Target, bacterial small ribosomal subunit protein bS18: MANYYRKRVSPIKPGDPIDYKDVELLKKYITERGKIMPRRITGLTSKQQRDLTKSIKRARLVALLPYVNKES

Starting antibody Fv: VH: EVQLVQSGAEVKKPGASVKVSCKASGYTYTEYSMHWVRQAPGQGLEWIGGIDPGEGITYYRRKFQGRVTMTADTSTSTVYMELSSLRSEDTAVYYCARSLQEPDGISHPFAYWGQGTLVTVSS VL: DVQVTQSPSSLSASVGDRVTITCRSSQSLLDIFGRNRLSWYLHKPGKAPQLLIYDASNRASGVPDRFSGSGSGTDFTLTISSLQPEDFATYYCLQLYSGTRTFGQGTKVEIK

Predicted structure:
Amino acid sequence: MANYYRKRVSPIKPGDPIDYKDVELLKKYITERGKIMPRRITGLTSKQQRDLTKSIKRARLVALLPYVNKES
Amino acid sequence: EVQLVQSGAEVKKPGASVKVSCKASGYTYTEYSMHWVRQAPGQGLEWIGGIDPGEGITYYRRKFQGRVTMTADTSTSTVYMELSSLRSEDTAVYYCARSLQEPDGISHPFAYWGQGTLVTVSS
Amino acid sequence: DVQVTQSPSSLSASVGDRVTITCRSSQSLLDIFGRNRLSWYLHKPGKAPQLLIYDASNRASGVPDRFSGSGSGTDFTLTISSLQPEDFATYYCLQLYSGTRTFGQGTKVEIK
């Protein structure tokens, strides 16, 4: 039962950059509605989570990733 | 209503710097990105880069890397673009443009535009 | 880098004419979310550019019904069904697929 949540997302190796242009990678860390997954779900380090969040926000600002879908 | 008001026209000599402002009103300044696009005489539109004023994150097109700096002043809701080491080729109308996001999450980086600022670089 | 090329470079038309402008991309603009990442803008001298169409076919708010966009992958079209006097301008396509944002070279629409 341990680490069940880690099977849902691809791991990011320590030291590997999180590129805002890597839409395939970043998509794995957003929900179907486009919300950024919390660290508890991603299993990333604190630094990795901050870097991921910045990359996702940068990708949204350049229209590579969607924002949160607010439609019902 | 979203409004973007830019600073007035500038005349500069080659090698100088110019700083163009874009004052935003009618929305929550930190929720949307601001982008800069220019048009040289007889040329098309050219993207320069952008800034997220909430996070202070910038990105610049490689062509401009090293010569452009974008900053934000949250207290005045104003974004600045500074272009250094000016050349005659930098003569253009410079526009700021704000992003828009639709309710379904689709976004447009150049949805609302400022009136433009003419920068003339002449020797 | 993704390049986009417009055709024609310019055209002359009369009020009431149907006008078609094309934009061709060097590679597919269809992203992993199923969106065709191509927008259309109108630009008149002395005025700010105006967003017309986003994601190939969606009209921006306040844009008249006579403007429509179509196409997918690499080939995109902007159509003005009945040209009005206020529609003479330069039109640009913009790709949003890559990390580099590129406009087409522009199409100038002149009234005869």
């Amino acid at each position: 039962m341990a680490n069940y949540y880690r099977k849902r997302v691809s791991p990011i190796k320590p030291g590997d950059p999180i590129d805002y242009k890597d839409v395939e990678l970043l998509k794995k860390y957003i929900t179907e509605r486009g919300k950024i997954m919390p660290r508890r779900i991603t299993g990333l380090t604190s630094k990795q989570q901050r870097d991921l969040t910045k990359s996702i926000k940068r990708a949204r600002l350049v229209a590579l990733l969607p924002y949160v879908n607010k439609e019902s | 209503e979203v409004q973007l008001v830019q600073s007035g026209a500038e005349v500069k000599k080659p090698g100088a710097s110019v700083k163009v402002s874009c004052k935003a009103s009618g929305y929550t300044y930190t929720e949307y990105s601001m982008h800069w696009v220019r048009q040289a005489p007889g040329q098309g539109l050219e993207w320069i880069g952008g800034i997220d004023p909430g996070e202070g994150i910038t990105y610049y097109r490689r062509k401009f890397q090293g010569r452009v700096t974008m900053t934000a002043d949250t207290s005045t809701s104003t974004v600045y673009m500074e272009l250094s080491s000016l050349r005659s080729e930098d003569t253009a109308v410079y526009y700021c443009a704000r992003s828009l996001q639709e309710p379904d999450g689709i976004s447009h980086p150049f949805a609302y535009w400022g009136q433009g600022t003419l920068v003339t670089v002449s020797s | 880098d993704v390049q986009v090329t417009q055709s024609p470079s310019s055209l002359s038309a009369s009020v009431g004419d149907r006008v078609t402008i094309t934009c061709r991309s060097s590679q597919s603009l269809l992203d992993i979310f199923g969106r065709n990442r191509l927008s259309w803008y109108l630009h008149k001298p002395g005025k700010a550019p105006q967003l017309l169409i986003y994601d190939a076919s969606n009209r921006a708010s306040g844009v008249p019904d006579r403007f429509s966009g179509s196409g997918s992958g690499t080939d995109f079209t902007l159509t003005i069904s009945s040209l009005q006097p206020e529609d003479f301008a330069t039109y640009y396509c913009l790709q949003l697929y890559s990390g580099t944002r590129t406009f087409g070279q522009g199409t100038k629409v002149e009234i005869k």

The site comprised helical stretches around Val23 to Lys27 and Lys54 to Val62, the loop residues Tyr20 and Lys21, and a loop from Ala63 to Glu71. It combined basic side chains, hydrophobic surface and accessible backbone. Binder residues are marked VH or VL, unmarked residues belong to the target, and numbering is sequential along each chain. All structures and effects were computed, and none was measured experimentally.

Round 1 changed VL Phe33 to His, and the predicted effect was negative. In CDR-L1, the phenyl ring had rested against Val23, Lys27, Leu65 and Pro66. The variant could not be placed reliably, but a smaller, more polar ring probably suited this largely nonpolar patch less well.

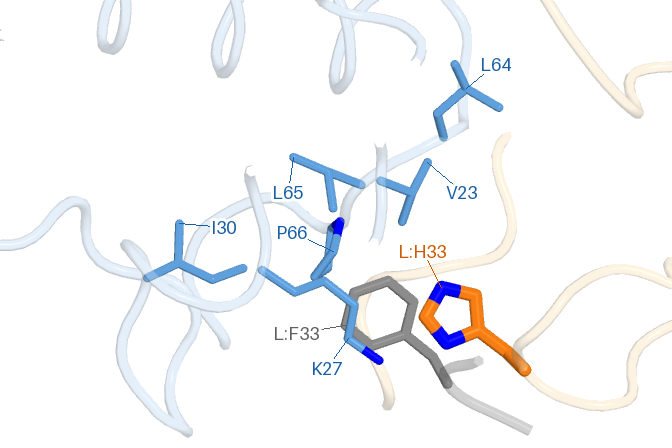
VL Phe33 to His, with the old side chain gray, the new one orange and target residues, including Val23, Lys27, Leu65 and Pro66, blue. These views use one predicted model apiece and draw its polar contacts as dashes; the text goes by what most predictions agree on, which may be fewer bonds.

In round 2, VL Arg35 to Asn sent computed binding sharply down. This CDR-L1 arginine had only grazed Ala63 and Leu64, and the variant had no dependable modelled position. Such light contacts did not explain so large a loss.

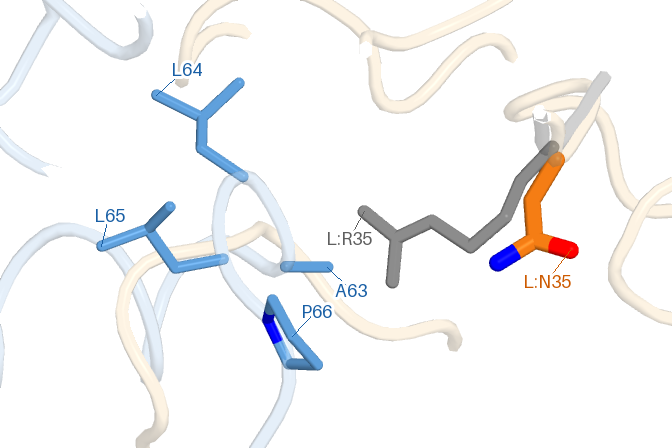
VL Arg35 to Asn, overlaid on the earlier pose beside Ala63, Leu64, Leu65 and Pro66.

Round 3, VL Arg101 to Trp, made the Fv more likely to bind, by the model, and gave the best design so far. The CDR-L3 arginine had contacted Val62 and hydrogen-bonded to its backbone. Tryptophan preserved both interactions and also lay against Leu61 and Ala63. Its broad ring plausibly covered this hydrophobic stretch better, while removing a positive charge near a basic target.

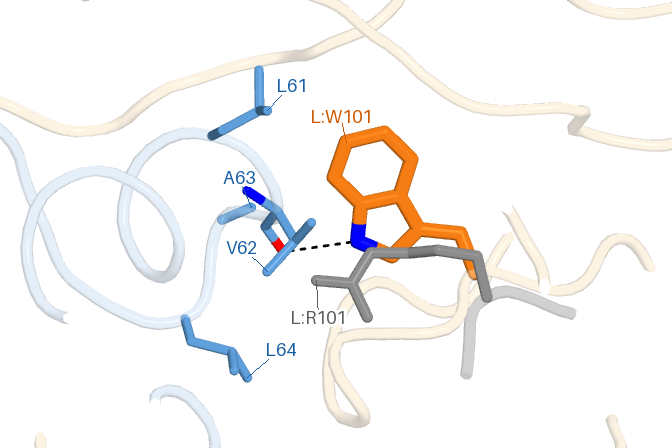
VL Arg101 to Trp, with Leu61, Val62, Ala63 and Leu64.

Round 4 combined VL Arg37 to Met with VL Trp101 to Tyr, and the predicted effect was strongly negative. Methionine, in CDR-L1, lost the arginine's hydrogen bond to the Ala63 backbone and merely brushed that residue. Tyrosine contacted Val62 and Ala63, but bonded to the backbone of Leu61 and Ala63 instead of Val62. Either change could have been responsible, and neither was kept.

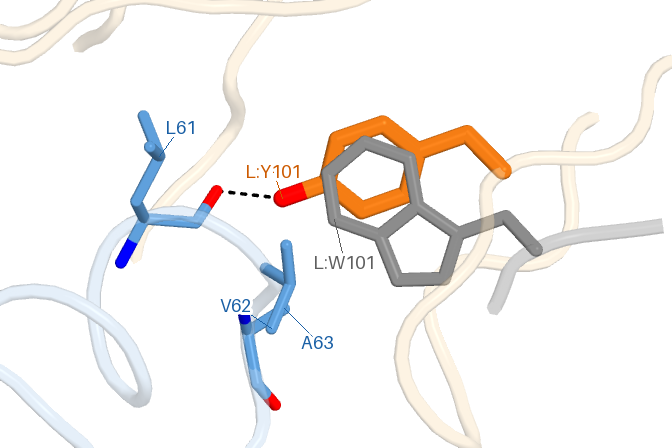
VL Trp101 to Tyr, with Leu61, Val62 and Ala63.

With VH Tyr29 to Phe in round 5, computed binding was essentially unchanged, and the edit was set aside. Neither ring at this CDR-H1 position made sustained contact with the target, so the hydroxyl appeared dispensable.

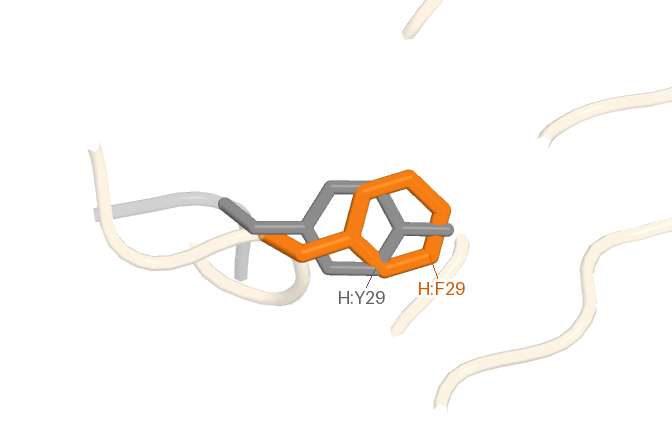
VH Tyr29 to Phe, with no target residue close enough to draw.

Round 6 changed VH Gly50 to Ile, and computed binding went down. Both residues only skimmed Leu61 from CDR-H2, but packing was lost between VH Glu55 and Lys57, VH Ile57 and Arg58, and VL Trp101 and Ala63. The branched side chain may have unsettled its neighbours without adding useful contact.

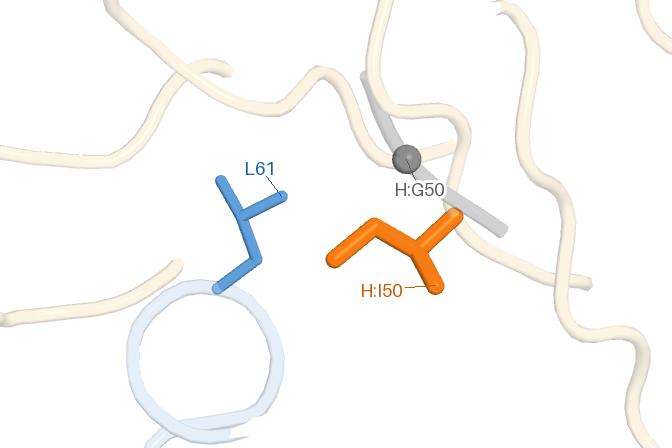
VH Gly50 to Ile, beside Leu61.

The predicted effect of VL Gly99 to Glu, in round 7, was neutral. The CDR-L3 glycine had lightly touched Val62 and Leu64, whereas glutamate lay against Lys21 and Val62. No salt bridge with the lysine appeared, which may be why the added contact brought no benefit. Glycine was retained.

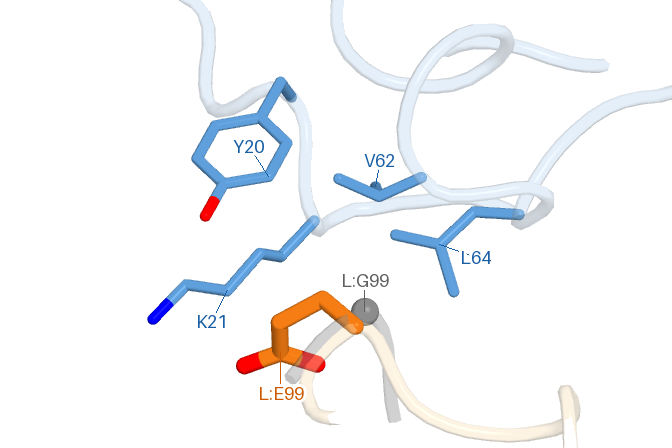
VL Gly99 to Glu, with Tyr20, Lys21, Val62 and Leu64.

Round 8 paired VH Gly50 to Trp with VL Trp101 to Val, leaving the Fv far less likely to bind, by the model. The new tryptophan reached Tyr20, Arg58 and Val62, but valine had no lasting hold on the target. Hydrogen bonds appeared elsewhere, to Tyr67 and the backbone of Leu61 and Ala63, while VH Glu55 lost its salt bridge to Lys57 and VH Tyr59 its packing against Val62. The new contacts apparently could not replace the old.

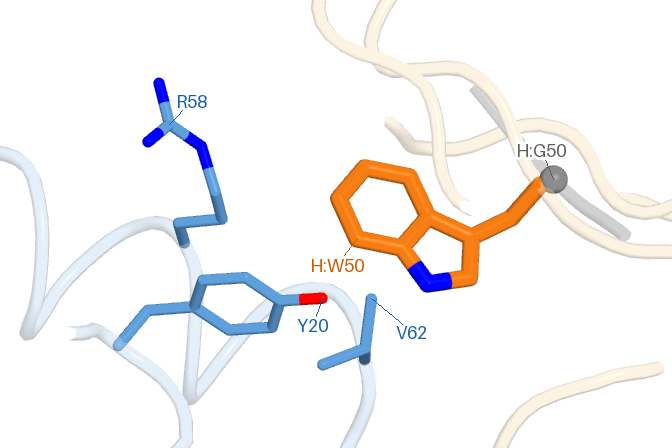
VH Gly50 to Trp near Tyr20, Arg58 and Val62, with the old binder overlaid on the new pose.

In round 9, VH Asp104 to Tyr left computed binding about level and was not kept. The CDR-H3 aspartate had sat against the like-charged Glu71, while tyrosine grazed Pro66 and Asn69. VH Glu31 gained a salt bridge to Lys70 and VH Ile106 met Pro66, but VH Pro103 lost its backbone hydrogen bond to Lys70 and VL Phe33 its contact with Val23. Gains and losses seemingly cancelled.

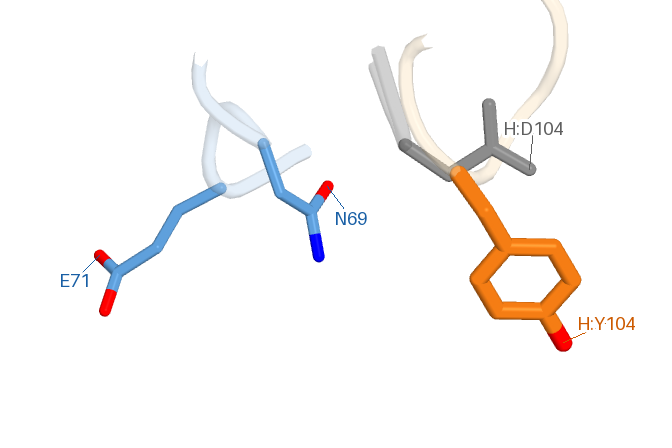
VH Asp104 to Tyr, with Asn69 and Glu71.

Round 10 joined VH Pro103 to Asp with VL Trp101 to Tyr, and the predicted effect was negative. Aspartate gave up the backbone hydrogen bond to Lys70 for a faint touch on Asn69, and tyrosine behaved as in round 4. The binder shifted, separating VH Asp104 from Glu71 and VL Phe33 from Val23. Losing proline's rigidity or tryptophan's breadth could each have mattered.

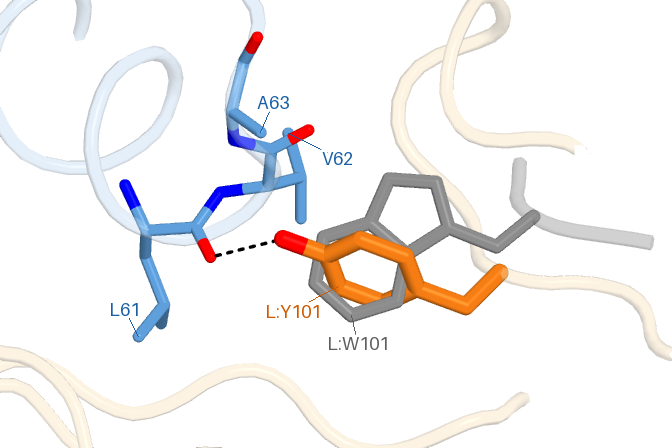
VL Trp101 to Tyr, beside Leu61, Val62 and Ala63.

After VL Ser98 to Trp and VL Trp101 to Lys in round 11, computed binding fell steeply. The serine had made only marginal contact with Lys21 and Leu64, and the variant could not be positioned with confidence. Crowding in CDR-L3 and loss of the ring covering Leu61 to Ala63 were both possible causes.

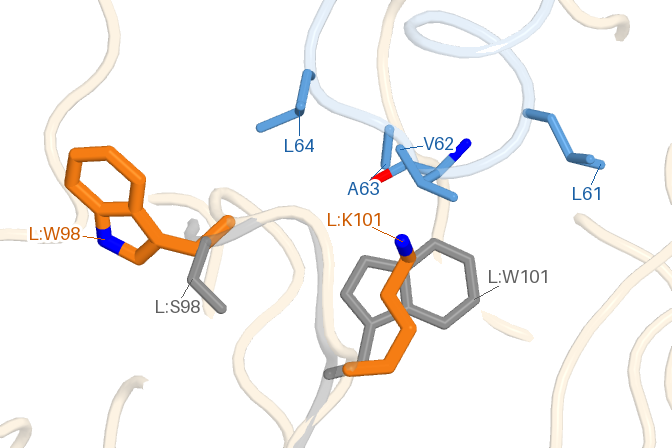
VL Ser98 to Trp and VL Trp101 to Lys, overlaid on the earlier pose beside Leu61 through Leu64.

Round 12, VH Ile57 to Gly, left the Fv about as likely to bind, by the model, and was not carried forward. The CDR-H2 isoleucine had leaned on Lys57 and Arg58, whereas glycine just reached Leu61. That packing against flexible, charged side chains probably contributed little.

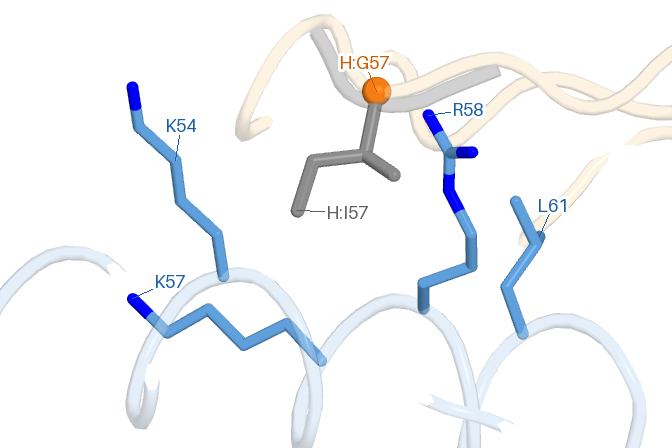
VH Ile57 to Gly, with Lys54, Lys57, Arg58 and Leu61.

Round 13 changed VH Ile106 to Ser, with no appreciable predicted effect. Neither the hydrophobic nor the polar residue engaged the target steadily from this CDR-H3 position, and isoleucine stayed.

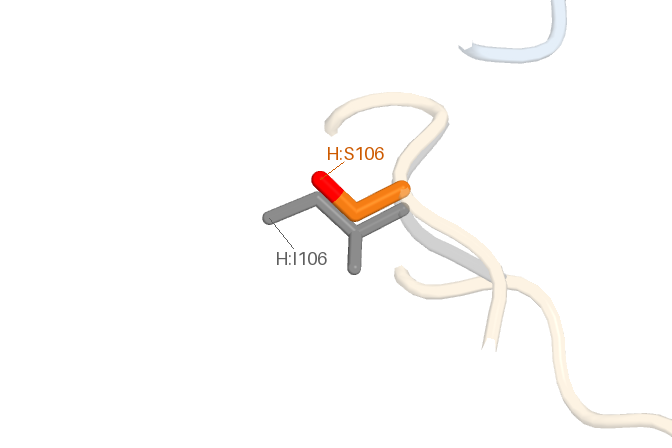
VH Ile106 to Ser, with no target residue within drawing range.

In round 14, VL Leu96 to Tyr raised computed binding and gave the best design so far. Both residues only brushed Val62 and Ala63, so the benefit of this CDR-L3 edit was probably indirect. VH Tyr59 gained a hydrogen bond to Tyr20 and packing against Arg58. These may have outweighed the packing lost between VH Asp104 and Glu71, VL Ile32 and Lys27, and VL Trp101 and Ala63.

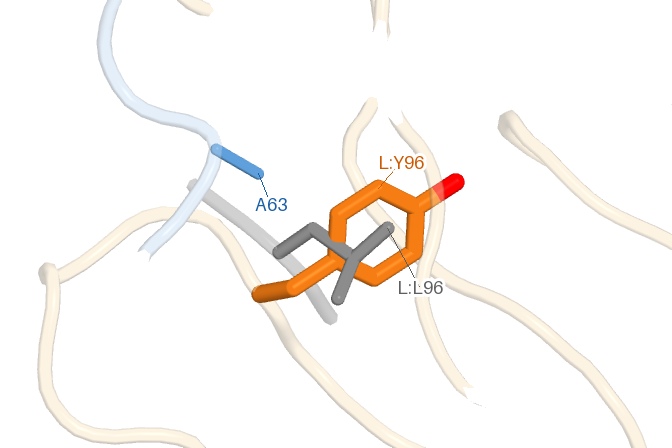
VL Leu96 to Tyr, beside Ala63.

Round 15 changed VH Asp52 to Tyr, and the predicted effect was strongly negative. The CDR-H2 aspartate had hydrogen-bonded to Tyr67, and the variant yielded no trustworthy arrangement. A bulky ring probably could not stand in for the short hydrogen-bond acceptor.

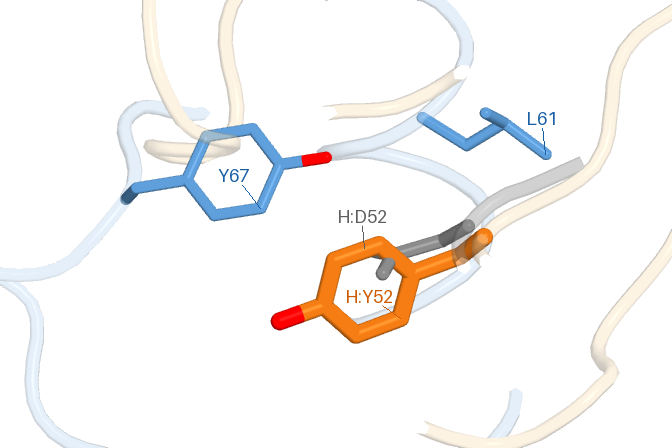
VH Asp52 to Tyr, overlaid on the earlier pose beside Leu61 and Tyr67.

Round 16 combined VH Tyr29 to Phe with VL Tyr97 to Ser, and the predicted effect was positive, so both were kept. VH position 29 still lacked steady target contact, and VL position 97 only grazed Leu64 before and after, leaving the gain unexplained. The neutral round 5 pointed toward the serine, but that edit was never tested alone.

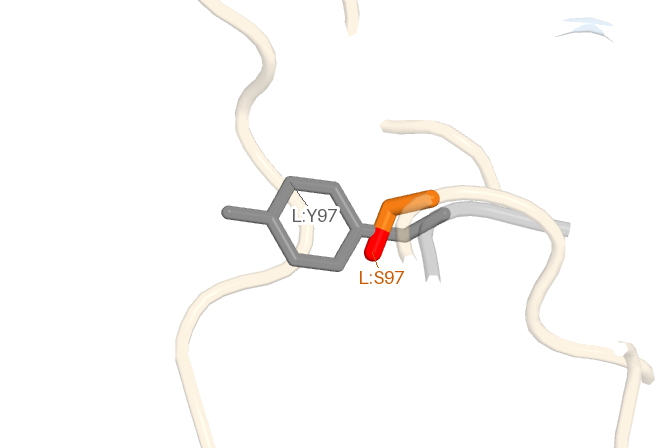
VL Tyr97 to Ser, with no target residue near enough to show.

The best design overall was: VH: EVQLVQSGAEVKKPGASVKVSCKASGYTFTEYSMHWVRQAPGQGLEWIGGIDPGEGITYYRRKFQGRVTMTADTSTSTVYMELSSLRSEDTAVYYCARSLQEPDGISHPFAYWGQGTLVTVSS VL: DVQVTQSPSSLSASVGDRVTITCRSSQSLLDIFGRNRLSWYLHKPGKAPQLLIYDASNRASGVPDRFSGSGSGTDFTLTISSLQPEDFATYYCLQYSSGTWTFGQGTKVEIK

It carried VH Phe29, VL Tyr96, VL Ser97 and VL Trp101. Its interface was confidently modelled, and its computed binding was far above that of the start.

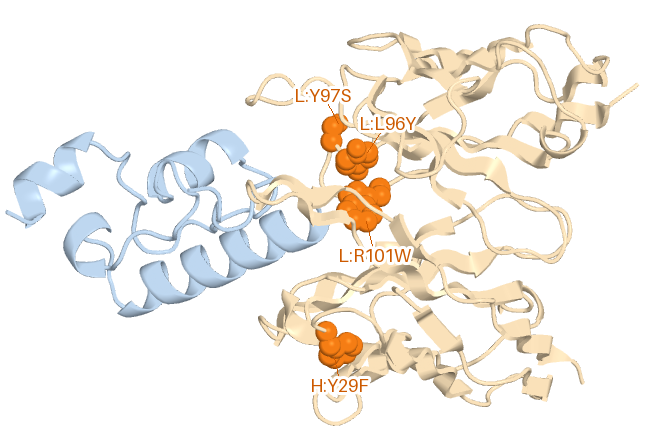
The final complex, with the target pale blue, the binder pale orange and side chains that differ from the start as orange spheres.

The predictions favored aromatic cover for the target's hydrophobic surfaces: tryptophan at VL 101 against Val62, and phenylalanine at VL 33 against Lys27, Leu65 and Pro66. Around these, the preferred design placed polar partners, with VH Asp52 bonding to Tyr67, VH Glu55 to Lys57, VH Tyr59 to Tyr20 and VL Arg37 to the Ala63 backbone, while the CDR-H3 backbone paired with Tyr67 and Lys70. The predictions also favored VL Arg35, VL Tyr96 and the pair of VL Ser97 and VH Phe29, despite little direct contact. They tolerated the edits tried at VH 57, VH 104, VH 106 and VL 99. They disfavored histidine at VL 33, bulk at VH 50 or VH 52, and every variant that replaced VL Trp101, although each such replacement came with a second edit.